The starting design was an 82-residue helical minibinder set against an N-acetyltransferase domain-containing protein.

Target sequence: MTLRLAEVTAADFDAAIDLKVHPAQEHLVAPVVKSLAEAFVYPGIAWPRLIFDGDRLVGFLMAFLDIDFAGDGTGTDIRSGLWRLNIAAGEQGRGYGRFAVEAVAAEIRRRGGNRLTATWHSGEDGPERFYLRLGFRLTGEMSGDQVVGELALD

Starting binder sequence: QPPRRISAESIEFLYRIFRKADIREAMEIVRVVYERAKRNGDDREILKELAIQMVAELMKTTKDPDDQEKLAKLQAKVLALQ

A model of the two together, with the target as the first chain:
Amino acid sequence: MTLRLAEVTAADFDAAIDLKVHPAQEHLVAPVVKSLAEAFVYPGIAWPRLIFDGDRLVGFLMAFLDIDFAGDGTGTDIRSGLWRLNIAAGEQGRGYGRFAVEAVAAEIRRRGGNRLTATWHSGEDGPERFYLRLGFRLTGEMSGDQVVGELALD
Amino acid sequence: QPPRRISAESIEFLYRIFRKADIREAMEIVRVVYERAKRNGDDREILKELAIQMVAELMKTTKDPDDQEKLAKLQAKVLALQ
């Protein structure tokens, strides 16, 4: 297993757009094509990456970097974290989600950050157990209709 | 939260994903551009013009009646953007 991130380039474009999560999970995460359009309109904030196991494309992630999380313009609550995580159908349960979180954490640390924020839909069918097992703690905050979790880095 | 400006250099990449997308995905691209245009004063004109051009291109090439109806609704929203 040789896990790595790659930037989305012309060589990987068709494969990236064709990456589909399991149909039962489609309501939990935006399709990759939408995330790439978001990266276009939020340059410098959106950090999109493909997830490879050797030469096999197994997933996609998009981080958000240094956003004003409160949305109030004060600059007092700046956060980075995980915005999108799409694991290809049939590739769940193989450690790729953990790798994605760890890779985003490493990038945040490289930039001098000490926490990783994620948001998710609460509920039995959602990803809460995955995040809690990785060491996220619920903050008690809401971002839209999603709960906010945080992973301390260091 | 100061908005980050859209890079003009990435417009070609946007058109590459738009050209490769199926109709439903292409409509999602238009929606993302449209929603950003609503919130962004600095890039509003560029984003509005892109959304107008993209929806018009889809209208010319789309044959499915259900997709045509969704496109017409999306076009109306894009054209109404001030």

The binder's first two helices covered a largely nonpolar patch. On helix 1, Ser10, Ile11 and Leu14 gathered around target Phe40, while Ile17 met target Phe13, Leu36 and Ala37. On helix 2, Ile29, Val32 and Arg36 followed the target surface from Val33 to Tyr42, and Glu25 formed a salt bridge with target Lys20. The N-terminal loop laid Arg4 against target Pro43, Gly44 and Ile45.

All structures were modelled, and every effect on binding came from a computed interface score rather than a measurement. Residues belong to the binder unless assigned to the target.

## Candidate 1: Positions 1, 5 and 13

In Gln1Arg/Arg5Val/Phe13Val, Gln1 had lacked a steady partner, Arg5 had grazed target Pro43, and Phe13 had brushed target Val8 and Phe13. Predicted binding was greatly reduced. The binder could not be placed reliably, and these light contacts offered little explanation.

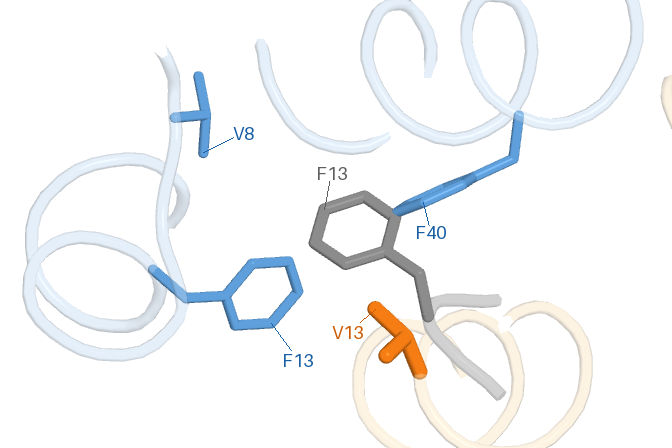
Phe13Val is shown with the old side chain in gray, the new in orange, and target Val8, Phe13 and Phe40 in blue. In every panel, a dashed line is a polar contact in that particular model; the text goes by what most predictions agree on, which may be fewer bonds.

## Candidate 2: The end of helix 1

Lys20Arg/Ala21Leu replaced a lysine resting on target Ile17 and a loop alanine skimming target Val33. The candidate was far inferior by the score. Leu21 settled against target Val33, but Arg20 only grazed target Asp14, and Val32 lost target Lys34. The added bulk may have shifted the helices.

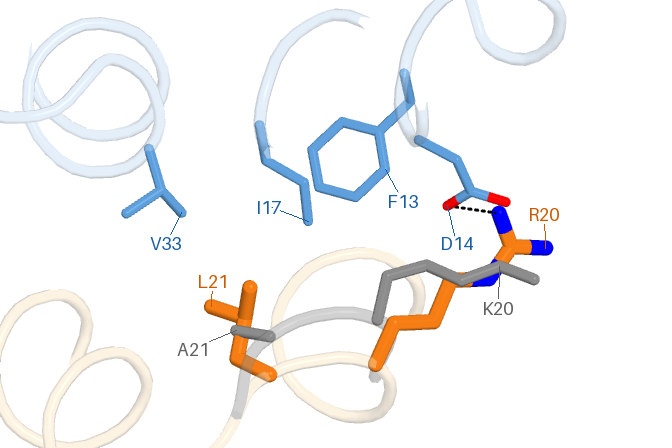
Lys20Arg/Ala21Leu is shown with target Phe13, Asp14, Ile17 and Val33.

## Candidate 3: Position 17

Ile17Leu altered the helix 1 residue lying against target Phe13, Leu36 and Ala37. Predicted binding was improved, making this the best design so far. Leucine kept those partners and added target Ile17, Val33 and Phe40, while Leu14 gained target Val41. Moving the branch point away from the backbone probably fitted this nonpolar surface more closely.

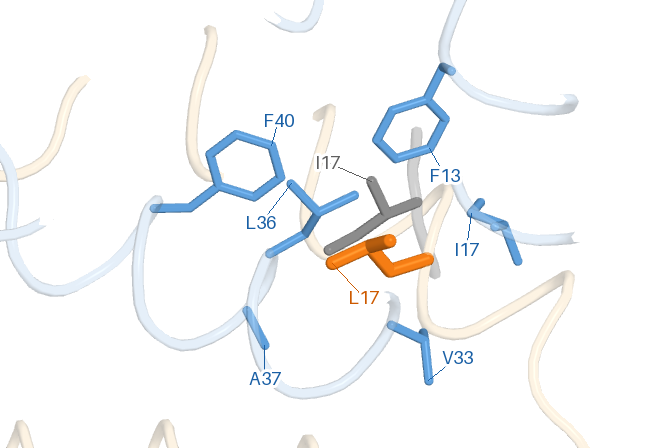
Ile17Leu is shown among target Phe13, Ile17, Val33, Leu36, Ala37 and Phe40.

## Candidate 4: Three polar positions

Ser10Lys/Lys20Glu/Arg36Gln changed Ser10, on target Phe40; Lys20, on target Ile17; and Arg36, which lay along target Val41 and Tyr42 and hydrogen-bonded to that valine's backbone. The swaps were predicted to diminish binding sharply. No dependable arrangement emerged. Glutamine may have been too short to replace arginine, though no swap was isolated.

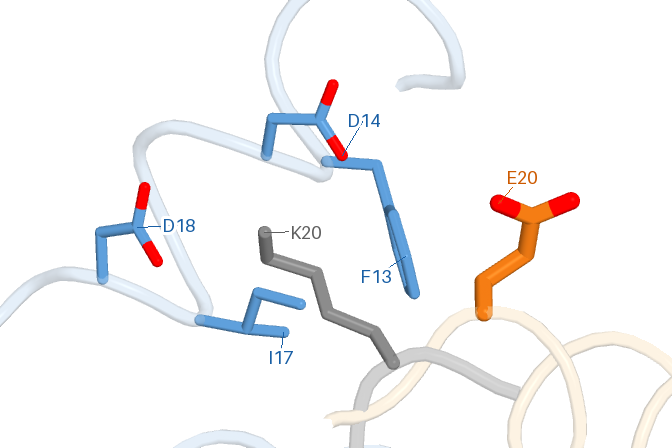
Lys20Glu appears beside target Phe13, Asp14, Ile17 and Asp18.

## Candidate 5: Across helices 1 and 2

Leu17Ile/Ile29Arg/Arg36Ser reverted the central leucine, replaced Ile29 on target Val33 and Ala37, and shortened the residue bonded to target Val41. It was far inferior by the score to the best design so far. Its placement was uncertain. A charge on the nonpolar patch plausibly compounded the loss of Leu17 and Arg36.

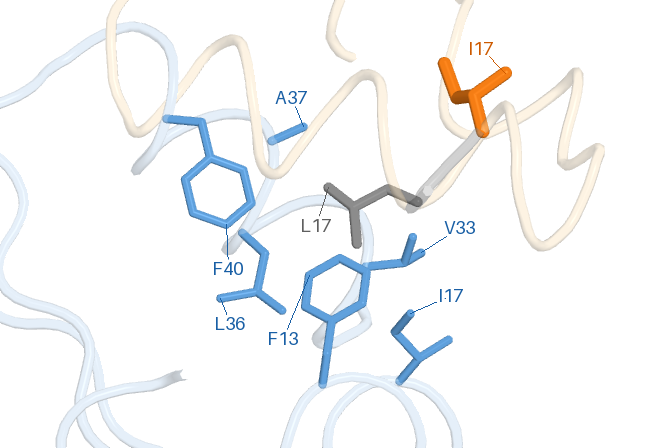
Leu17Ile is overlaid on the earlier pose with target Phe13, Ile17, Val33, Leu36, Ala37 and Phe40.

## Candidate 6: Along helix 2

Val32Ile/Arg36His enlarged the valine against target Lys34, Ala37 and Glu38 and replaced the arginine on target Val41 and Tyr42. Predicted binding was strongly reduced. Ile32 added target Val41, but His36 lost both the backbone hydrogen bond and target Tyr42. Leu17 also lost target Phe40 and Ile29 lost target Ala37, suggesting that the pair unseated the central packing.

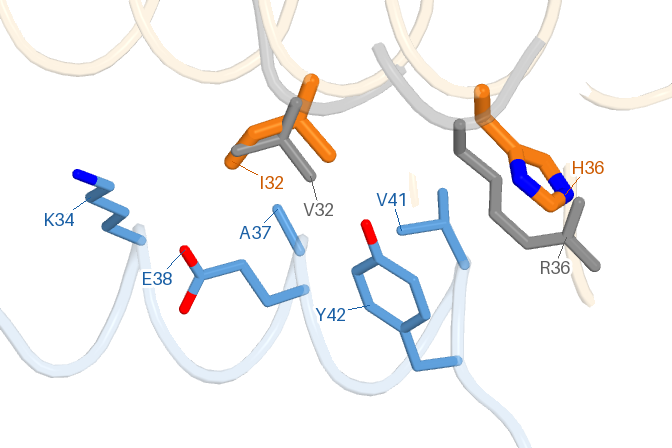
Val32Ile/Arg36His appears with target Lys34, Ala37, Glu38, Val41 and Tyr42.

## Candidate 7: Positions 16 and 34

Arg16Glu/Tyr34Trp reversed a helix 1 charge beside target Phe13 and enlarged a helix 2 aromatic with no steady target partner. The pair was superior by the score and was carried forward. Glu16 still met target Phe13, and Trp34 stayed off the interface. Ile6 gained target Pro43 and Arg39 hydrogen-bonded to target Tyr42, so the benefit may have been indirect.

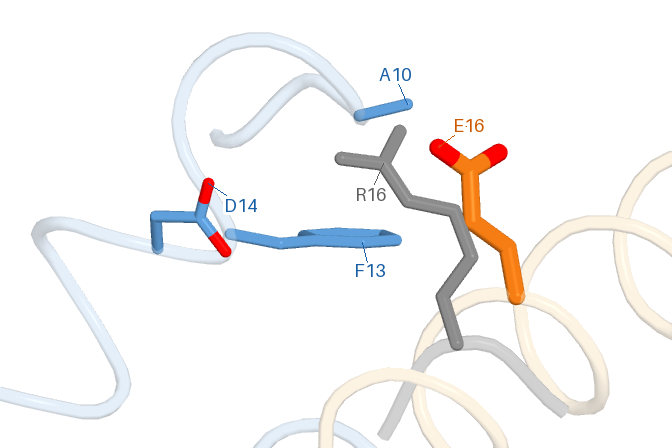
Arg16Glu is drawn with target Ala10, Phe13 and Asp14.

## Candidate 8: Position 14

Leu14Pro replaced a helix 1 leucine resting on target Ala37 and Phe40. This swap was predicted to diminish binding greatly, and no reliable complex emerged. Proline lacks the backbone amide hydrogen that a helix uses, so it probably distorted helix 1 as well as removing nonpolar bulk.

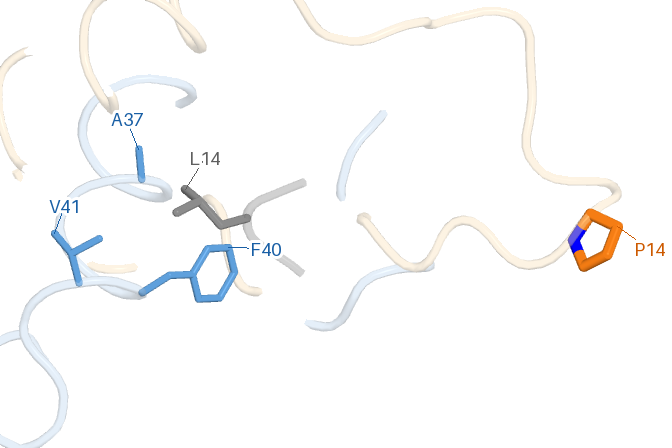
Leu14Pro is overlaid on the earlier pose with target Ala37, Phe40 and Val41.

## Candidate 9: Positions 13, 20 and 25

Before Phe13Lys/Lys20His/Glu25Gln, Phe13 touched target Ala10, Phe13 and Phe40. Lys20 lay on target Phe13 and paired with target Asp14, while Glu25 lay on target Val33 and paired with target Lys20. Predicted binding was improved, and all three swaps were kept.

Lys13 retained only target Phe40. His20 hydrogen-bonded to target Asp14, Gln25 to the backbone of target Ile17, and Ser10 to that of target Phe40. The Ile6 and Arg39 contacts gained in candidate 7 lapsed, and Leu17 lost target Ile17. Hydrogen bonds may have suited this edge better than salt bridges, but the individual contributions were unresolved.

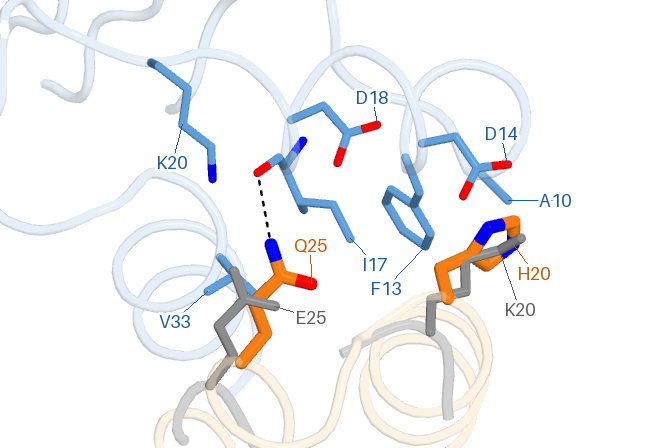
Lys20His/Glu25Gln is shown with target Ala10, Phe13, Asp14, Ile17, Asp18, Lys20 and Val33.

## Candidate 10: The N-terminal loop and helix 3

Of the residues changed by Pro2Asn/Arg4Ile/Met59Val, only Arg4 had reached the target, lightly touching its Pro43. Predicted binding was essentially unchanged, and the swaps were not kept. Ile4 met target Gly44 and Arg39 regained its bond to target Tyr42, without evident net benefit.

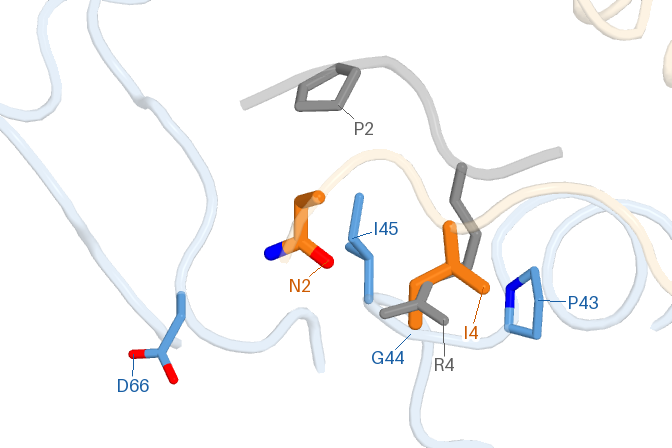
Pro2Asn/Arg4Ile appears with target Pro43, Gly44, Ile45 and Asp66.

## Candidate 11: Helices 3 and 4

Gln53Glu/Lys77Leu changed two residues without steady target partners. The candidate was about level by the score and was set aside. Although Arg4 gained target Gly44, both new side chains remained off the interface, which probably explained the tolerance.

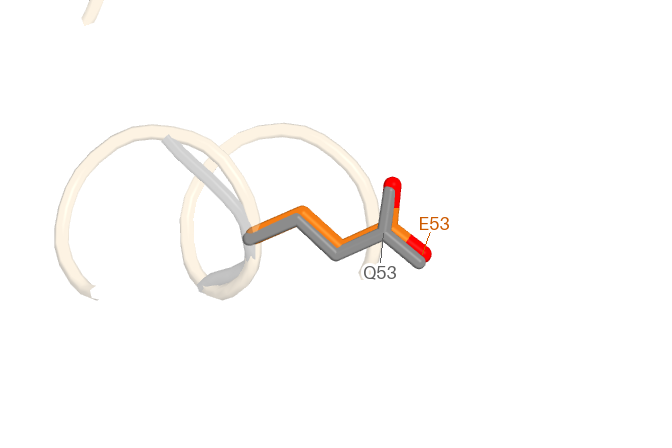
Gln53Glu is shown with no target residue near enough to draw.

## Candidate 12: Positions 4 and 28

Arg4Ile/Glu28Tyr replaced the loop arginine grazing target Pro43 and a helix 2 glutamate skimming target Val33 and Lys34. Predicted binding was about unchanged, so the best design so far stood. Tyr28 lay against target Pro31, Val33 and Lys34, whereas Ile4 had no stable partner. Broader coverage at this rim apparently added little or was offset.

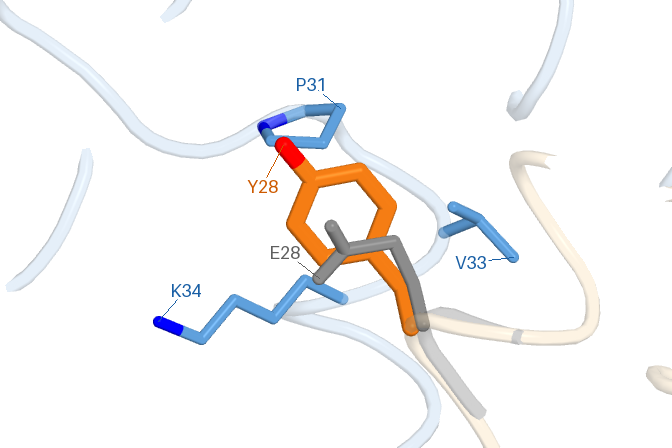
Glu28Tyr is drawn beside target Pro31, Val33 and Lys34.

## Candidate 13: Two aromatic swaps

Lys13Trp/Gln25Tyr replaced the lysine on target Phe40 and the glutamine that touched target Val33 and bonded to the backbone of target Ile17. The result was far inferior by the score. The binding position was unresolved; the large rings may have crowded the interface edges.

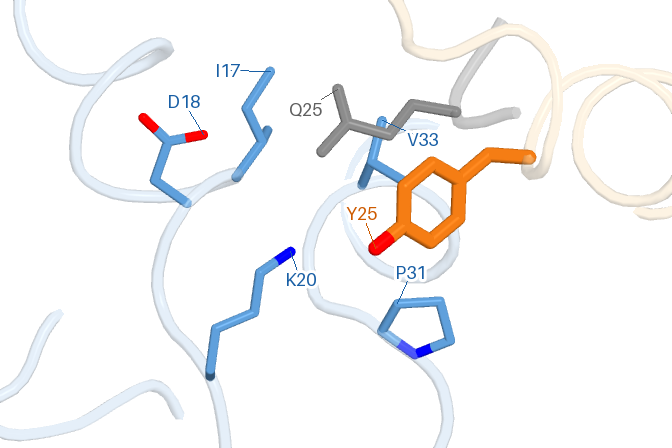
Gln25Tyr is overlaid on the earlier pose with target Ile17, Asp18, Lys20, Pro31 and Val33.

## Candidate 14: Positions 2, 39 and 45

In Pro2Asn/Arg39Glu/Glu45Pro, Arg39 on helix 2 had brushed target Tyr42, while loop Pro2 and helix 3 Glu45 had no steady target contacts. The swaps were predicted to boost binding and were carried forward.

Glu39 hydrogen-bonded to target Tyr42, while Asn2 and Pro45 stayed off the interface. Arg4 settled on target Gly44 and Ile45 and bonded to the backbone of target Leu65, although Ser10 lost its bond to target Phe40. A carboxylate suits a tyrosine hydroxyl, but the loop's new seating may have mattered as much.

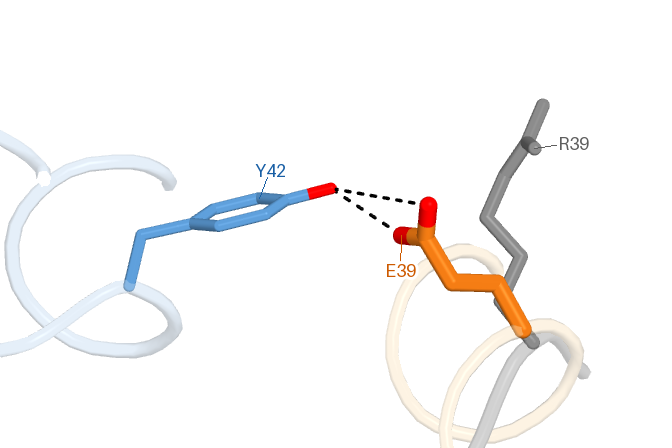
Arg39Glu is shown with target Tyr42.

## Candidate 15: Positions 17, 36 and 39

Leu17Asn/Arg36Lys/Glu39Pro changed the leucine on the nonpolar patch and the residues hydrogen-bonded to target Val41 and Tyr42. Predicted binding was greatly reduced. The binder had no well-defined placement. A buried polar amide, a shorter hydrogen-bond donor and a proline in helix 2 were all plausible causes.

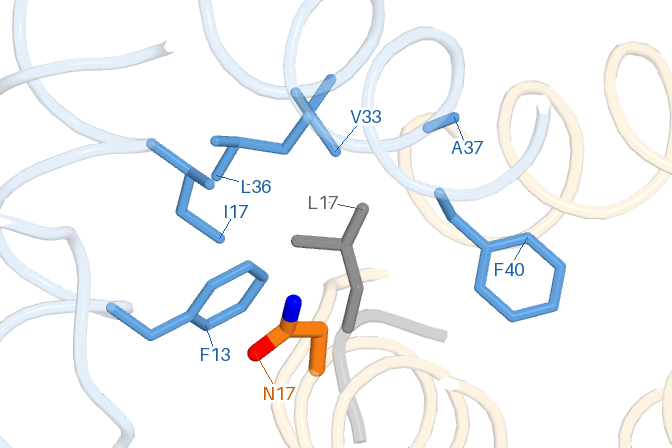
Leu17Asn appears among target Phe13, Ile17, Val33, Leu36, Ala37 and Phe40.

## Candidate 16: Methionine at position 17

Leu17Met replaced the leucine touching target Phe13, Val33, Leu36, Ala37 and Phe40. It was inferior by the score. Methionine kept every partner and added target Ile17, so the contacts alone did not explain the result. Its flexible chain may have been costlier to hold in place.

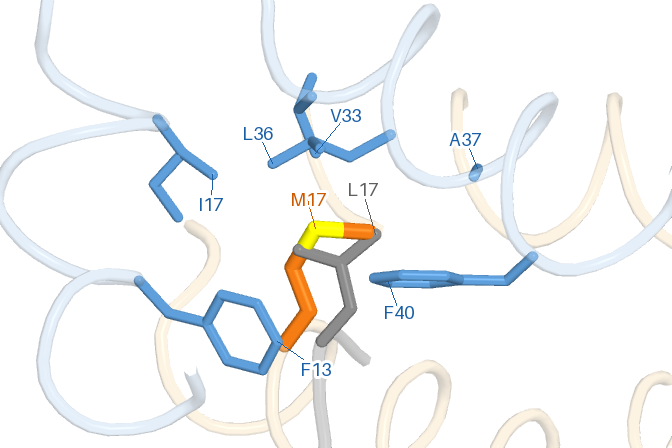
Leu17Met is drawn with target Phe13, Ile17, Val33, Leu36, Ala37 and Phe40.

## Candidate 17: Positions 4, 6 and 17

Arg4Gln/Ile6Glu/Leu17Met combined that central swap with two in the loop. Arg4 had bonded to the backbone of target Leu65 and Asp66, and Ile6 had rested on target Val41 and Pro43. Predicted binding was sharply reduced, with no trustworthy placement. Since methionine alone had cost less, the loop swaps probably added harm, perhaps by removing hydrogen bonds and putting charge against nonpolar residues.

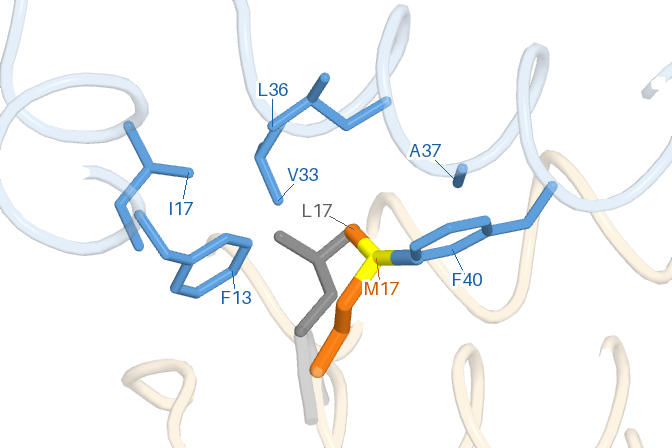
Leu17Met appears beside target Phe13, Ile17, Val33, Leu36, Ala37 and Phe40.

## Candidate 18: Positions 3, 4 and 17

Pro3Phe/Arg4His/Leu17Trp replaced a proline skimming target Pro43 and Gly44, the backbone-bonding loop arginine, and the central leucine. The candidate was far inferior by the score and could not be positioned with confidence. Tryptophan may have overfilled the central site, and histidine probably lacked arginine's reach.

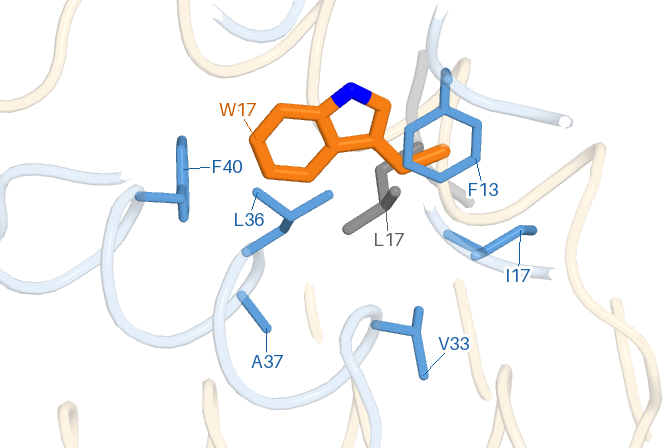
Leu17Trp is shown among target Phe13, Ile17, Val33, Leu36, Ala37 and Phe40.

## Candidate 19: Positions 3, 21 and 39

Before Pro3Ala/Ala21Val/Glu39Arg, Pro3 lightly touched target Pro43 and Gly44, Ala21 grazed target Ile17, and Glu39 bonded to target Tyr42. The swaps were predicted to diminish binding. Ala3 still brushed target Pro43, Val21 rested on target Ile17, and Arg39 kept the tyrosine bond. However, Arg4, Ile6 and Leu14 lost target Leu65, Pro43 and Val41, respectively, suggesting a looser N-terminal segment.

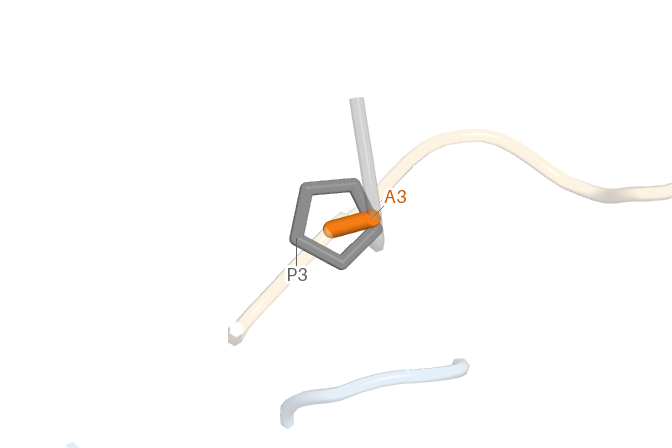
Pro3Ala is shown with no target residue within drawing range.

## The overall best design

Candidate 14 was the overall best, far superior to the start by the score. It carried Pro2Asn/Phe13Lys/Arg16Glu/Ile17Leu/Lys20His/Glu25Gln/Tyr34Trp/Arg39Glu/Glu45Pro.

Final binder sequence: QNPRRISAESIEKLYELFRHADIRQAMEIVRVVWERAKENGDDRPILKELAIQMVAELMKTTKDPDDQEKLAKLQAKVLALQ

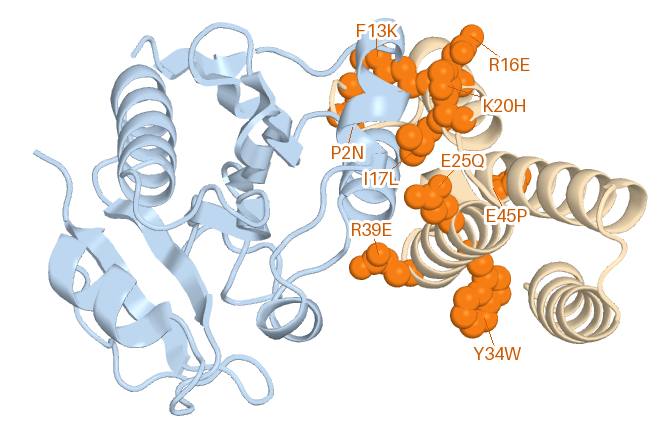
The final complex is shown with the target in pale blue, the binder in pale orange, and side chains differing from the start as orange spheres.

## What the predictions favored

The predictions favored medium-sized aliphatic side chains on the target patch formed by Phe13, Val33, Leu36, Ala37, Phe40 and Val41. Binder Leu14, Leu17, Ile29 and Val32 supplied them. The clearest evidence came at position 17, where leucine surpassed both isoleucine and methionine in single swaps.

Around this core, the favored design used long arginines to reach the target backbone: Arg36 to target Val41, and Arg4 to target Leu65 and Asp66, with nonpolar Ile6 nearby. His20 and Glu39 offered hydrogen bonds to target Asp14 and Tyr42, respectively. These preferences were less certain because they came from combined swaps, although every candidate lacking Arg36 was far inferior by the score.

Extra contacts alone did not ensure better predicted binding. The predictions argued against proline within helix 1 and, more tentatively, against polar or charged residues at positions 6, 17 and 29, shorter replacements for Arg36, tryptophan at 13 or 17, and tyrosine at 25.